Scientist: The target is a DUF1059 domain-containing protein from Nocardioides, and the site spans helices and loops. The binder is an antibody Fv, numbered sequentially along each chain.

Target: MTAYAGACQDLGFICDWRVSADRRSAAVDGLVDHLNEIHATGSTSPALSAVVDSHITETPAGTSGGAHTKEHAS

Starting binder: VH: EVQLVESGGGLVQPGGSLRLSCAASGFTFSKSIMVWVRQAPGKGLEWVAFIVHVLDFTYYADTMKGRFTISRDNSKNTLYLQMNSLRAEDTAVYYCTRLSQYKFMIDVWGQGTLVTVSS VL: DIQMTQSPSSLSASVGDRVTITCSASSSNNYLYWYQQKPGKSPKPWIYRVTNLESGVPSRFSGSGSGTDFTLTISSLQPEDFATYYCQHESGLTMTFGQGTKVEIK

Predicted starting complex, target first:
């Protein structure tokens, strides 16, 4: 039951866009794709992926009393 | 106490080069988006370039592309603008500026430094 | 690059008049900002994200609009409002200023 989130502005871009995903790799890939598409950062760079990964936050899903449960394989 | 102080302006001949510097203080420079904006005498504001803090990605106005380079040295809290192949239409006051993180507004402006490109 | 069309380029008005300045952007988003500049001075941040007044900006100023069309309004012009006003748009890749509107007091 884990949510992985990232914010484009926390990477220092002029952008309110955010990602949320049930897997860390999906959040990283989503934010990298957004940066490439919207901010023209270039293709997949290991350096960019590493910086993005360091800015992904993990929160337990369902702490608000919601009925959301999710198993995360990775 | 946030301050931006530009230097390095002056008179230069067409085709010449000049490097502007901007000394920053009173904020975490390495985590800030920095912007160069210019204003020709009696004319409006024109964006030149900005640099973001992640991996120092840089962005340029089309008219500056290939001639100007924005960069920074976080250890010296200094922003730079390298200007090459200068033309008369590059004559302007050049402002060093900071972009606010959440508003995305240029909230701090330096006093400007004048670049005059003339024979 | 994004195109910005600001109008009018200049205007003269009397103290107490309602003044309206418009900006049109070629790209639709609400990252639209206004700056005030007085002669010989650096510009000042004035309105951010279309409608939000910066600290210290008098309540006679307002911003409105959405998408591509935006307006700065001064409800009752005062002598200290003599200045040039610039709109500015940003896309996350580029920033573009309007040409400016010089406001003169009759």
């Amino acid at each position: 039951m884990t949510a992985y989130a990232g914010a484009c502005q926390d990477l220092g871009f002029i952008c309110d866009w955010r990602v949320s995903a049930d897997r860390r790799s999906a959040a990283v890939d989503g934010l990298v794709d957004h940066l490439n598409e919207i901010h023209a950062t270039g293709s997949t760079s290991p350096a960019l992926s590493a910086v993005v990964d360091s800015h992904i936050t993990e929160t337990p899903a369902g702490t608000s009393g919601g009925a959301h449960t999710k198993e995360h394989a990775s | 106490e946030v301050q931006l102080v530009e230097s390095g302006g002056g008179l230069v001949q067409p085709g010449g080069s000049l490097r502007l510097s901007c000394a920053a203080s009173g904020f975490t420079f390495s985590k800030s988006i920095m912007v160069w904006v210019r204003q020709a005498p009696g004319k409006g504001l024109e964006w030149v370039a900005f640099i973001v803090h992640v991996l120092d990605f840089t962005y340029y106005a089309d008219t500056m592309k290939g001639r100007f380079t924005i960069s920074r040295d976080n250890s010296k809290n200094t922003l730079y603008l390298q200007m090459n192949s200068l033309r008369a239409e590059d004559t302007a006051v050049y402002y060093c500026t900071r972009l606010s993180q959440y508003k995305f507004m240029i909230d701090v402006w330096g006093q400007g430094t004048l670049v005059t490109v003339s024979s | 690059d994004i195109q910005m069309t600001q109008s009018p380029s200049s205007l003269s008005a009397s103290v107490g008049d309602r003044v309206t300045i418009t900006c049109s952007a070629s790209s639709s988003n609400n990252y639209l900002y206004w700056y005030q500049q007085k002669p010989g001075k650096s510009p000042k941040p004035w309105i951010y994200r279309v409608t939000n007044l910066e600290s210290g900006v008098p309540s006679r100023f307002s911003g409105s609009g959405s998408g591509t069309d935006f307006t700065l309004t001064i409800s009752s012009l005062q002598p200290e409002d003599f200045a040039t006003y610039y709109c500015q748009h940003e896309s996350g890749l580029t920033m573009t200023f309007g040409q400016g509107t010089k406001v003169e007091i009759k």

Colleague: All structures and binding effects here are computational predictions, not experimental measurements.

Scientist: How does predicted affinity change with tryptophan in place of VL Gly92?

Colleague: It falls. The backbone hydrogen bond to target His39 survives, and the indole meets target Cys15, Ile38, His39 and His72. However, VL Arg49 loses its salt bridge to target Asp16, so the bulk may disturb the surrounding fit.

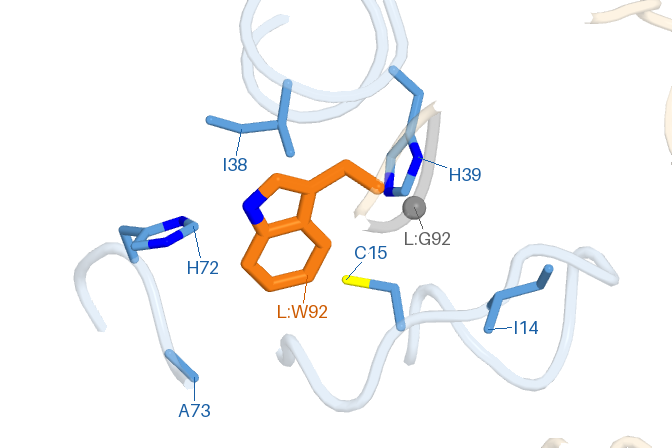
Tryptophan (orange) in place of VL Gly92 (gray), with target Cys15, Ile38, His39 and His72 (blue). The close-ups each come from a single predicted structure, whose polar contacts are dashed; the text counts only contacts that most of the models share.

Scientist: Does the mutant with lysine in place of VL Tyr31 hold on more tightly?

Colleague: Seemingly not; its predicted grip stays similar. Tyrosine's hydrogen bonds to target Asp16 vanish, and lysine only grazes the target. New contacts may compensate: VH Gln101 bonds to target Gln9, and VH Phe104 reaches Asp16. The starting design remains the current lead.

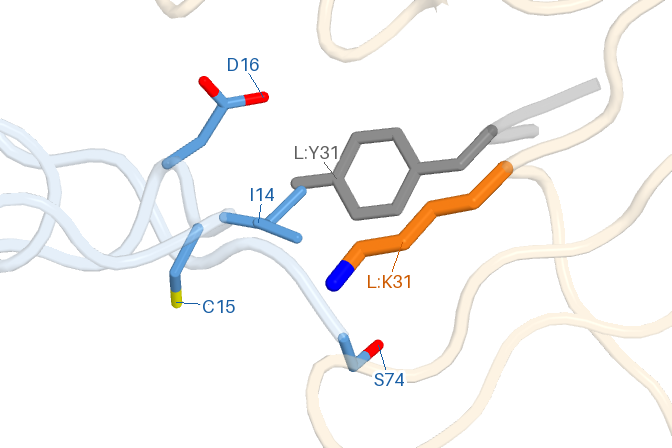
Lysine in place of VL Tyr31, with target Ile14 and Asp16.

Scientist: Could glutamine in place of VH Leu99, with methionine in place of VL Leu93, tighten the hold?

Colleague: No, the modelled hold is looser. Glutamine still meets target Ile14 and methionine adds target Ala40, but VH Phe50 leaves Ile14. A polar amide may suit that greasy side chain poorly, though either mutation could be responsible.

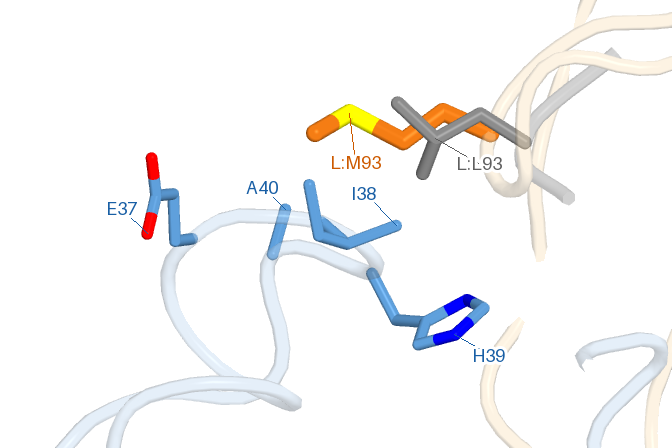
Methionine in place of VL Leu93, with target Ile38, His39 and Ala40.

Scientist: What happens with aspartate in place of VH Phe57?

Colleague: Predicted affinity falls sharply. The ring lies against target Phe13, Thr41 and Leu48, a largely hydrophobic patch where burying a charge is probably costly. The mutant cannot be placed reliably, so its contacts are unknown.

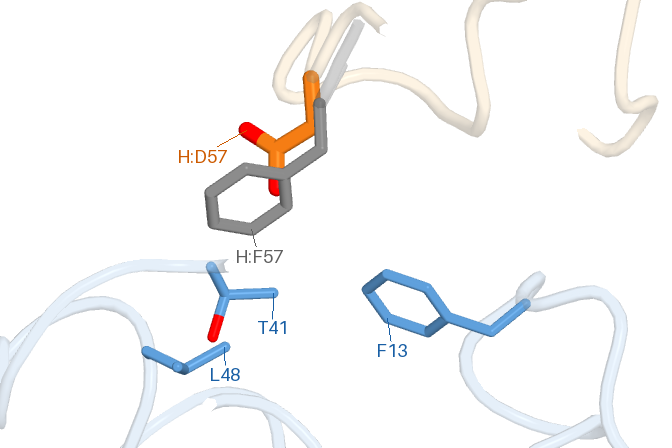
Aspartate in place of VH Phe57, overlaid on the earlier pose, with target Phe13, Thr41 and Leu48.

Scientist: Describe the effect of phenylalanine in place of VH His53.

Colleague: Predicted affinity rises, making this the current lead. Histidine touches target Leu11 and Gly12, phenylalanine only Gly12, and VH Val54 loses target Val51. The contacts don't explain the gain; perhaps a less polar ring is easier to bury.

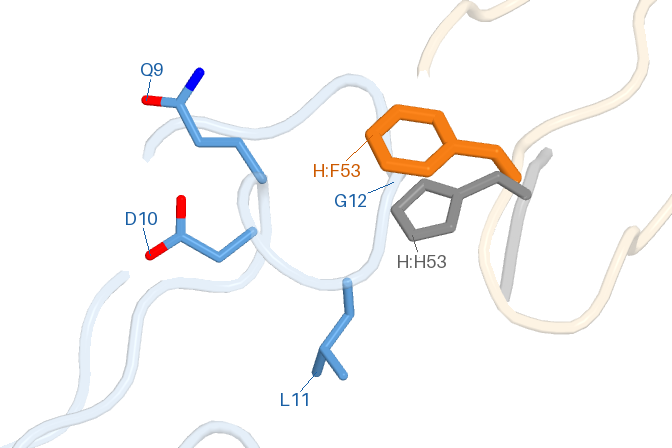
Phenylalanine in place of VH His53, with target Leu11 and Gly12.

Scientist: Does serine in place of VL Gly92 strengthen the grip?

Colleague: Seemingly not; the computed grip stays similar, so glycine stays. A hydrogen bond to target Ile38's backbone replaces the one to target His39, plausibly an even trade.

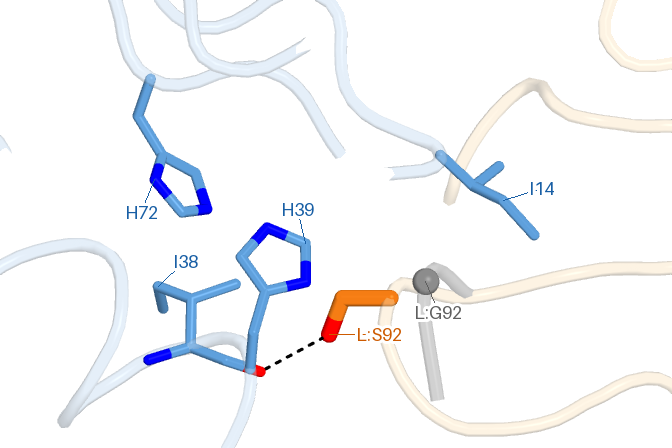
Serine in place of VL Gly92, with target Ile38 and His39.

Scientist: Could leucine in place of VH Phe50, plus histidine in place of VL Tyr31, give a tighter hold?

Colleague: No, a looser one is predicted. Leucine scarcely reaches target Ile14, and histidine loses tyrosine's contacts with target Asp16 and His72. Since position 31 tolerates lysine, I suspect the reduced cover over Ile14.

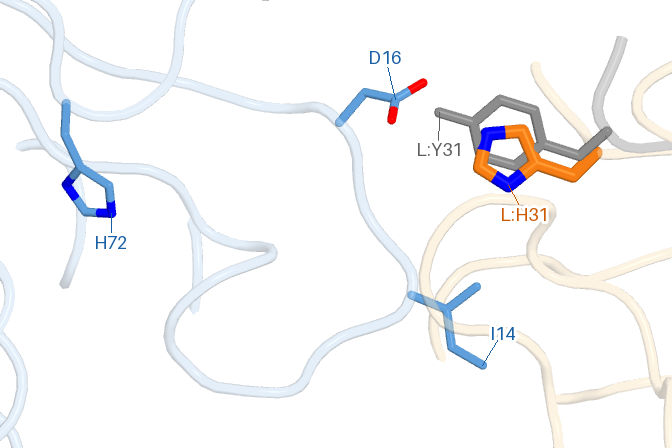
Histidine in place of VL Tyr31, with target Asp16 and His72.

Scientist: What happens with isoleucine in place of VH Phe104 and leucine in place of VL Glu90?

Colleague: Computed affinity falls. Phenylalanine spans target Gln9, Ile14 and Cys15, whereas isoleucine just brushes Ile14. Leucine keeps glutamate's Ile14 contact, but the VL Arg49 salt bridge goes. The broad ring may matter, though its effect isn't isolated.

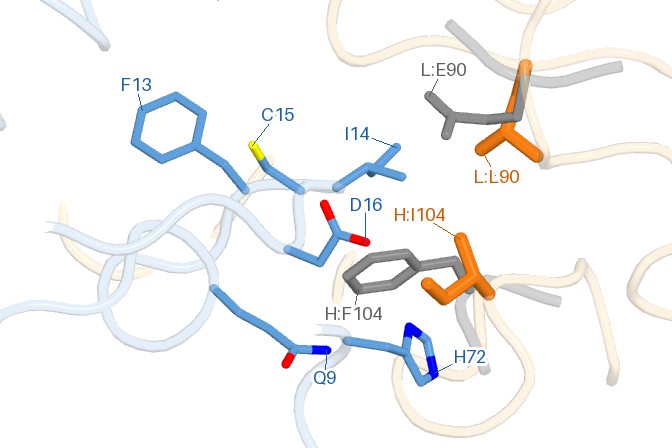
Isoleucine in place of VH Phe104 and leucine in place of VL Glu90, with target Gln9, Ile14 and Cys15.

Scientist: Describe the effect of lysine in place of VL Tyr31, now in the current lead.

Colleague: Predicted affinity holds steady, and tyrosine stays. Lysine gives up target Asp16 and His72 and merely skims Ile14, again suggesting that tyrosine's hydrogen bonding is dispensable.

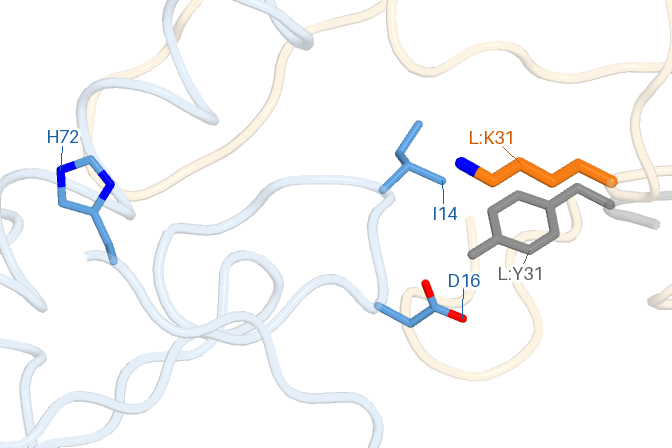
Lysine in place of VL Tyr31, with target Ile14, Asp16 and His72.

Scientist: Take proline in place of VH Phe53, threonine in place of both VH Phe57 and VH Met105, and serine in place of VL Gly92. Does that mutant grip harder?

Colleague: Seemingly not; its predicted grip loosens greatly. Proline keeps target Gly12, serine bonds to target Ile38, and position 105 has no steady contact either way. VH Thr57 loses target Phe13, again putting polarity at that hydrophobic patch, although proline could also strain the binder's loop.

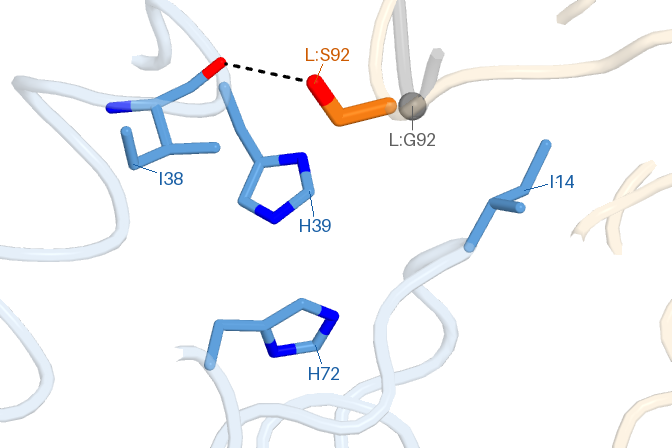
Serine in place of VL Gly92, with target Ile14, Ile38 and His39.

Scientist: Could alanine in place of VH Val54, with phenylalanine in place of VL Asn30, tighten the hold?

Colleague: No, it is expected to loosen. Alanine still touches target Leu11, and neither residue at VL position 30 engages the target steadily, so the contacts leave this unexplained.

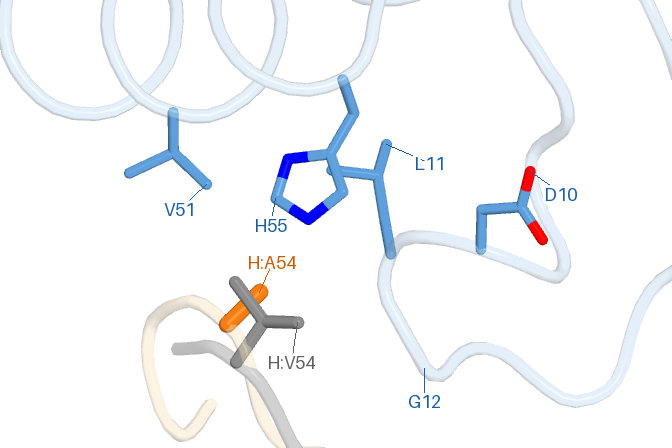
Alanine in place of VH Val54, with target Leu11 and Val51.

Scientist: What happens with threonine in place of VH Met105 and alanine in place of VL Glu90?

Colleague: Predicted affinity rises, and both enter the current lead. Threonine makes no lasting contact and alanine hardly reaches target Ile14, but VH Phe53, Val54 and Phe57 gain target Leu11, Val51 and Leu48, respectively. Removing a charge beside Ile14 may help, though the credit can't be divided.

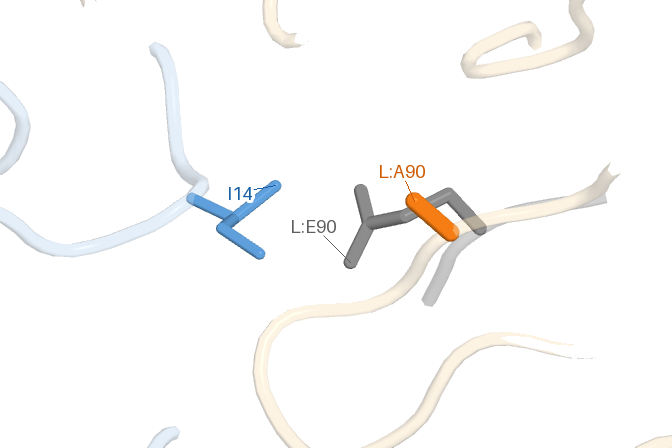
Alanine in place of VL Glu90, with target Ile14.

Scientist: Describe the effect of leucine in place of VH Phe53 with lysine in place of VH Tyr59.

Colleague: Predicted affinity drops steeply. In the current lead, phenylalanine covers target Leu11 and Gly12, and tyrosine bonds to target His39's backbone. Losing either ring might hurt, but the mutant's modelled placement is too uncertain to tell.

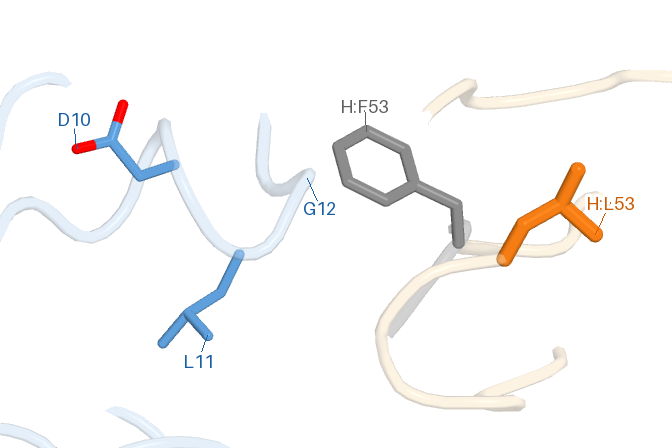
Leucine in place of VH Phe53, with target Leu11 and Gly12.

Scientist: Does the grip tighten with phenylalanine in place of VH Tyr59, tyrosine in place of VH Phe104, asparagine in place of VL Ser91 and arginine in place of VL Gly92?

Colleague: Seemingly not; the modelled grip is far weaker. Binder positions 59 and 92 lose their hydrogen bonds to target His39, and the VL Arg49 salt bridge breaks. VH Tyr104 bonds to target Phe13's backbone but leaves Gln9 and Cys15, while asparagine, like serine, only grazes Ile14. Several losses probably add up.

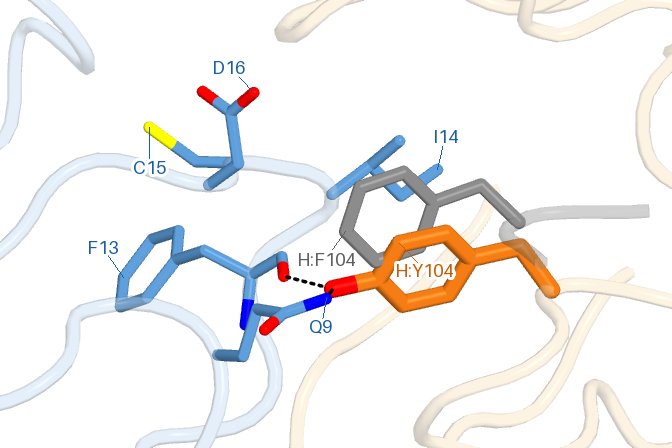
Tyrosine in place of VH Phe104, with target Gln9, Phe13, Ile14 and Cys15.

Scientist: Could the hold tighten with threonine in place of VH Ile33, valine in place of VH Phe57, tyrosine in place of VL Ala90 and serine in place of VL Gly92?

Colleague: Yes, a tighter hold is predicted, and all are kept. Threonine turns a simple contact with target Gly12 into a hydrogen bond to its backbone. Valine loses target Leu48 but keeps a nonpolar surface against Phe13 and Thr41. Tyrosine rests against target Ile14, and serine bonds to target Ile38's backbone while retaining the His39 bond. No mutation can be credited alone.

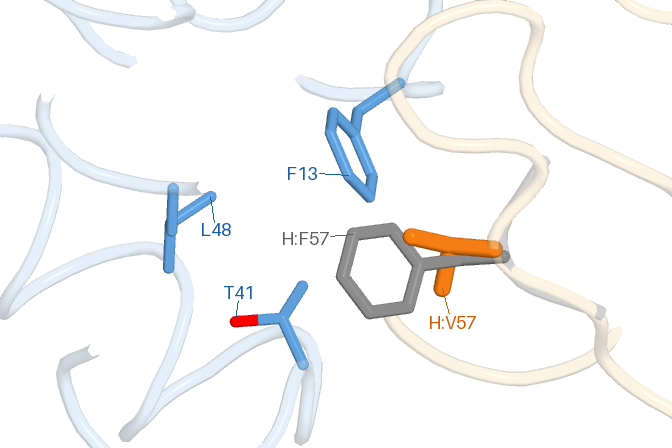
Valine in place of VH Phe57, with target Phe13, Thr41 and Leu48.

Scientist: Which design is best overall?

Colleague: That one, predicted to bind far better than the start. It carries VH Thr33, Phe53, Val57 and Thr105, with VL Tyr90 and Ser92.

Final binder: VH: EVQLVESGGGLVQPGGSLRLSCAASGFTFSKSTMVWVRQAPGKGLEWVAFIVFVLDVTYYADTMKGRFTISRDNSKNTLYLQMNSLRAEDTAVYYCTRLSQYKFTIDVWGQGTLVTVSS VL: DIQMTQSPSSLSASVGDRVTITCSASSSNNYLYWYQQKPGKSPKPWIYRVTNLESGVPSRFSGSGSGTDFTLTISSLQPEDFATYYCQHYSSLTMTFGQGTKVEIK

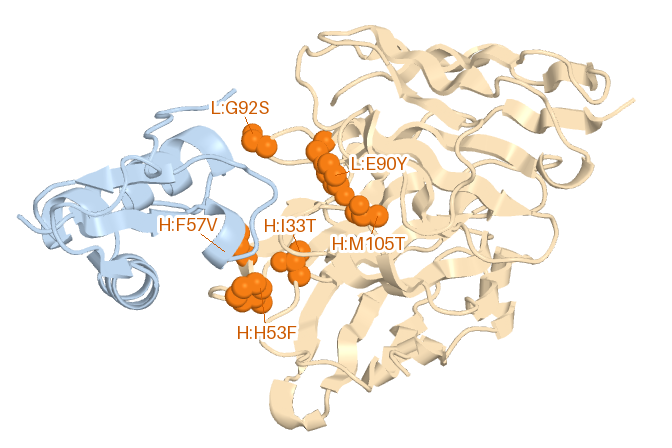
The final complex, with the target pale blue, the binder pale orange and side chains that differ from the start as orange spheres.

Scientist: What does this target want from a binder?

Colleague: The predictions favor nonpolar side chains at VH positions 52 to 55 and 57, covering target Leu11 to Phe13 and the helix bearing Leu48 and Val51. Around target Ile14, they favor keeping VH Phe50, Leu99 and Phe104, with tyrosine accommodated at VL position 90.

They also favor hydroxyl groups that can reach the target's backbone, at VH positions 33 and 59 and VL position 92, and an intact salt bridge from VL Arg49 to target Asp16. They discourage charge or polarity at VH position 57 and bulk at VL position 92, even when it adds contacts. Many of these preferences come from combined mutations, so they remain inferences.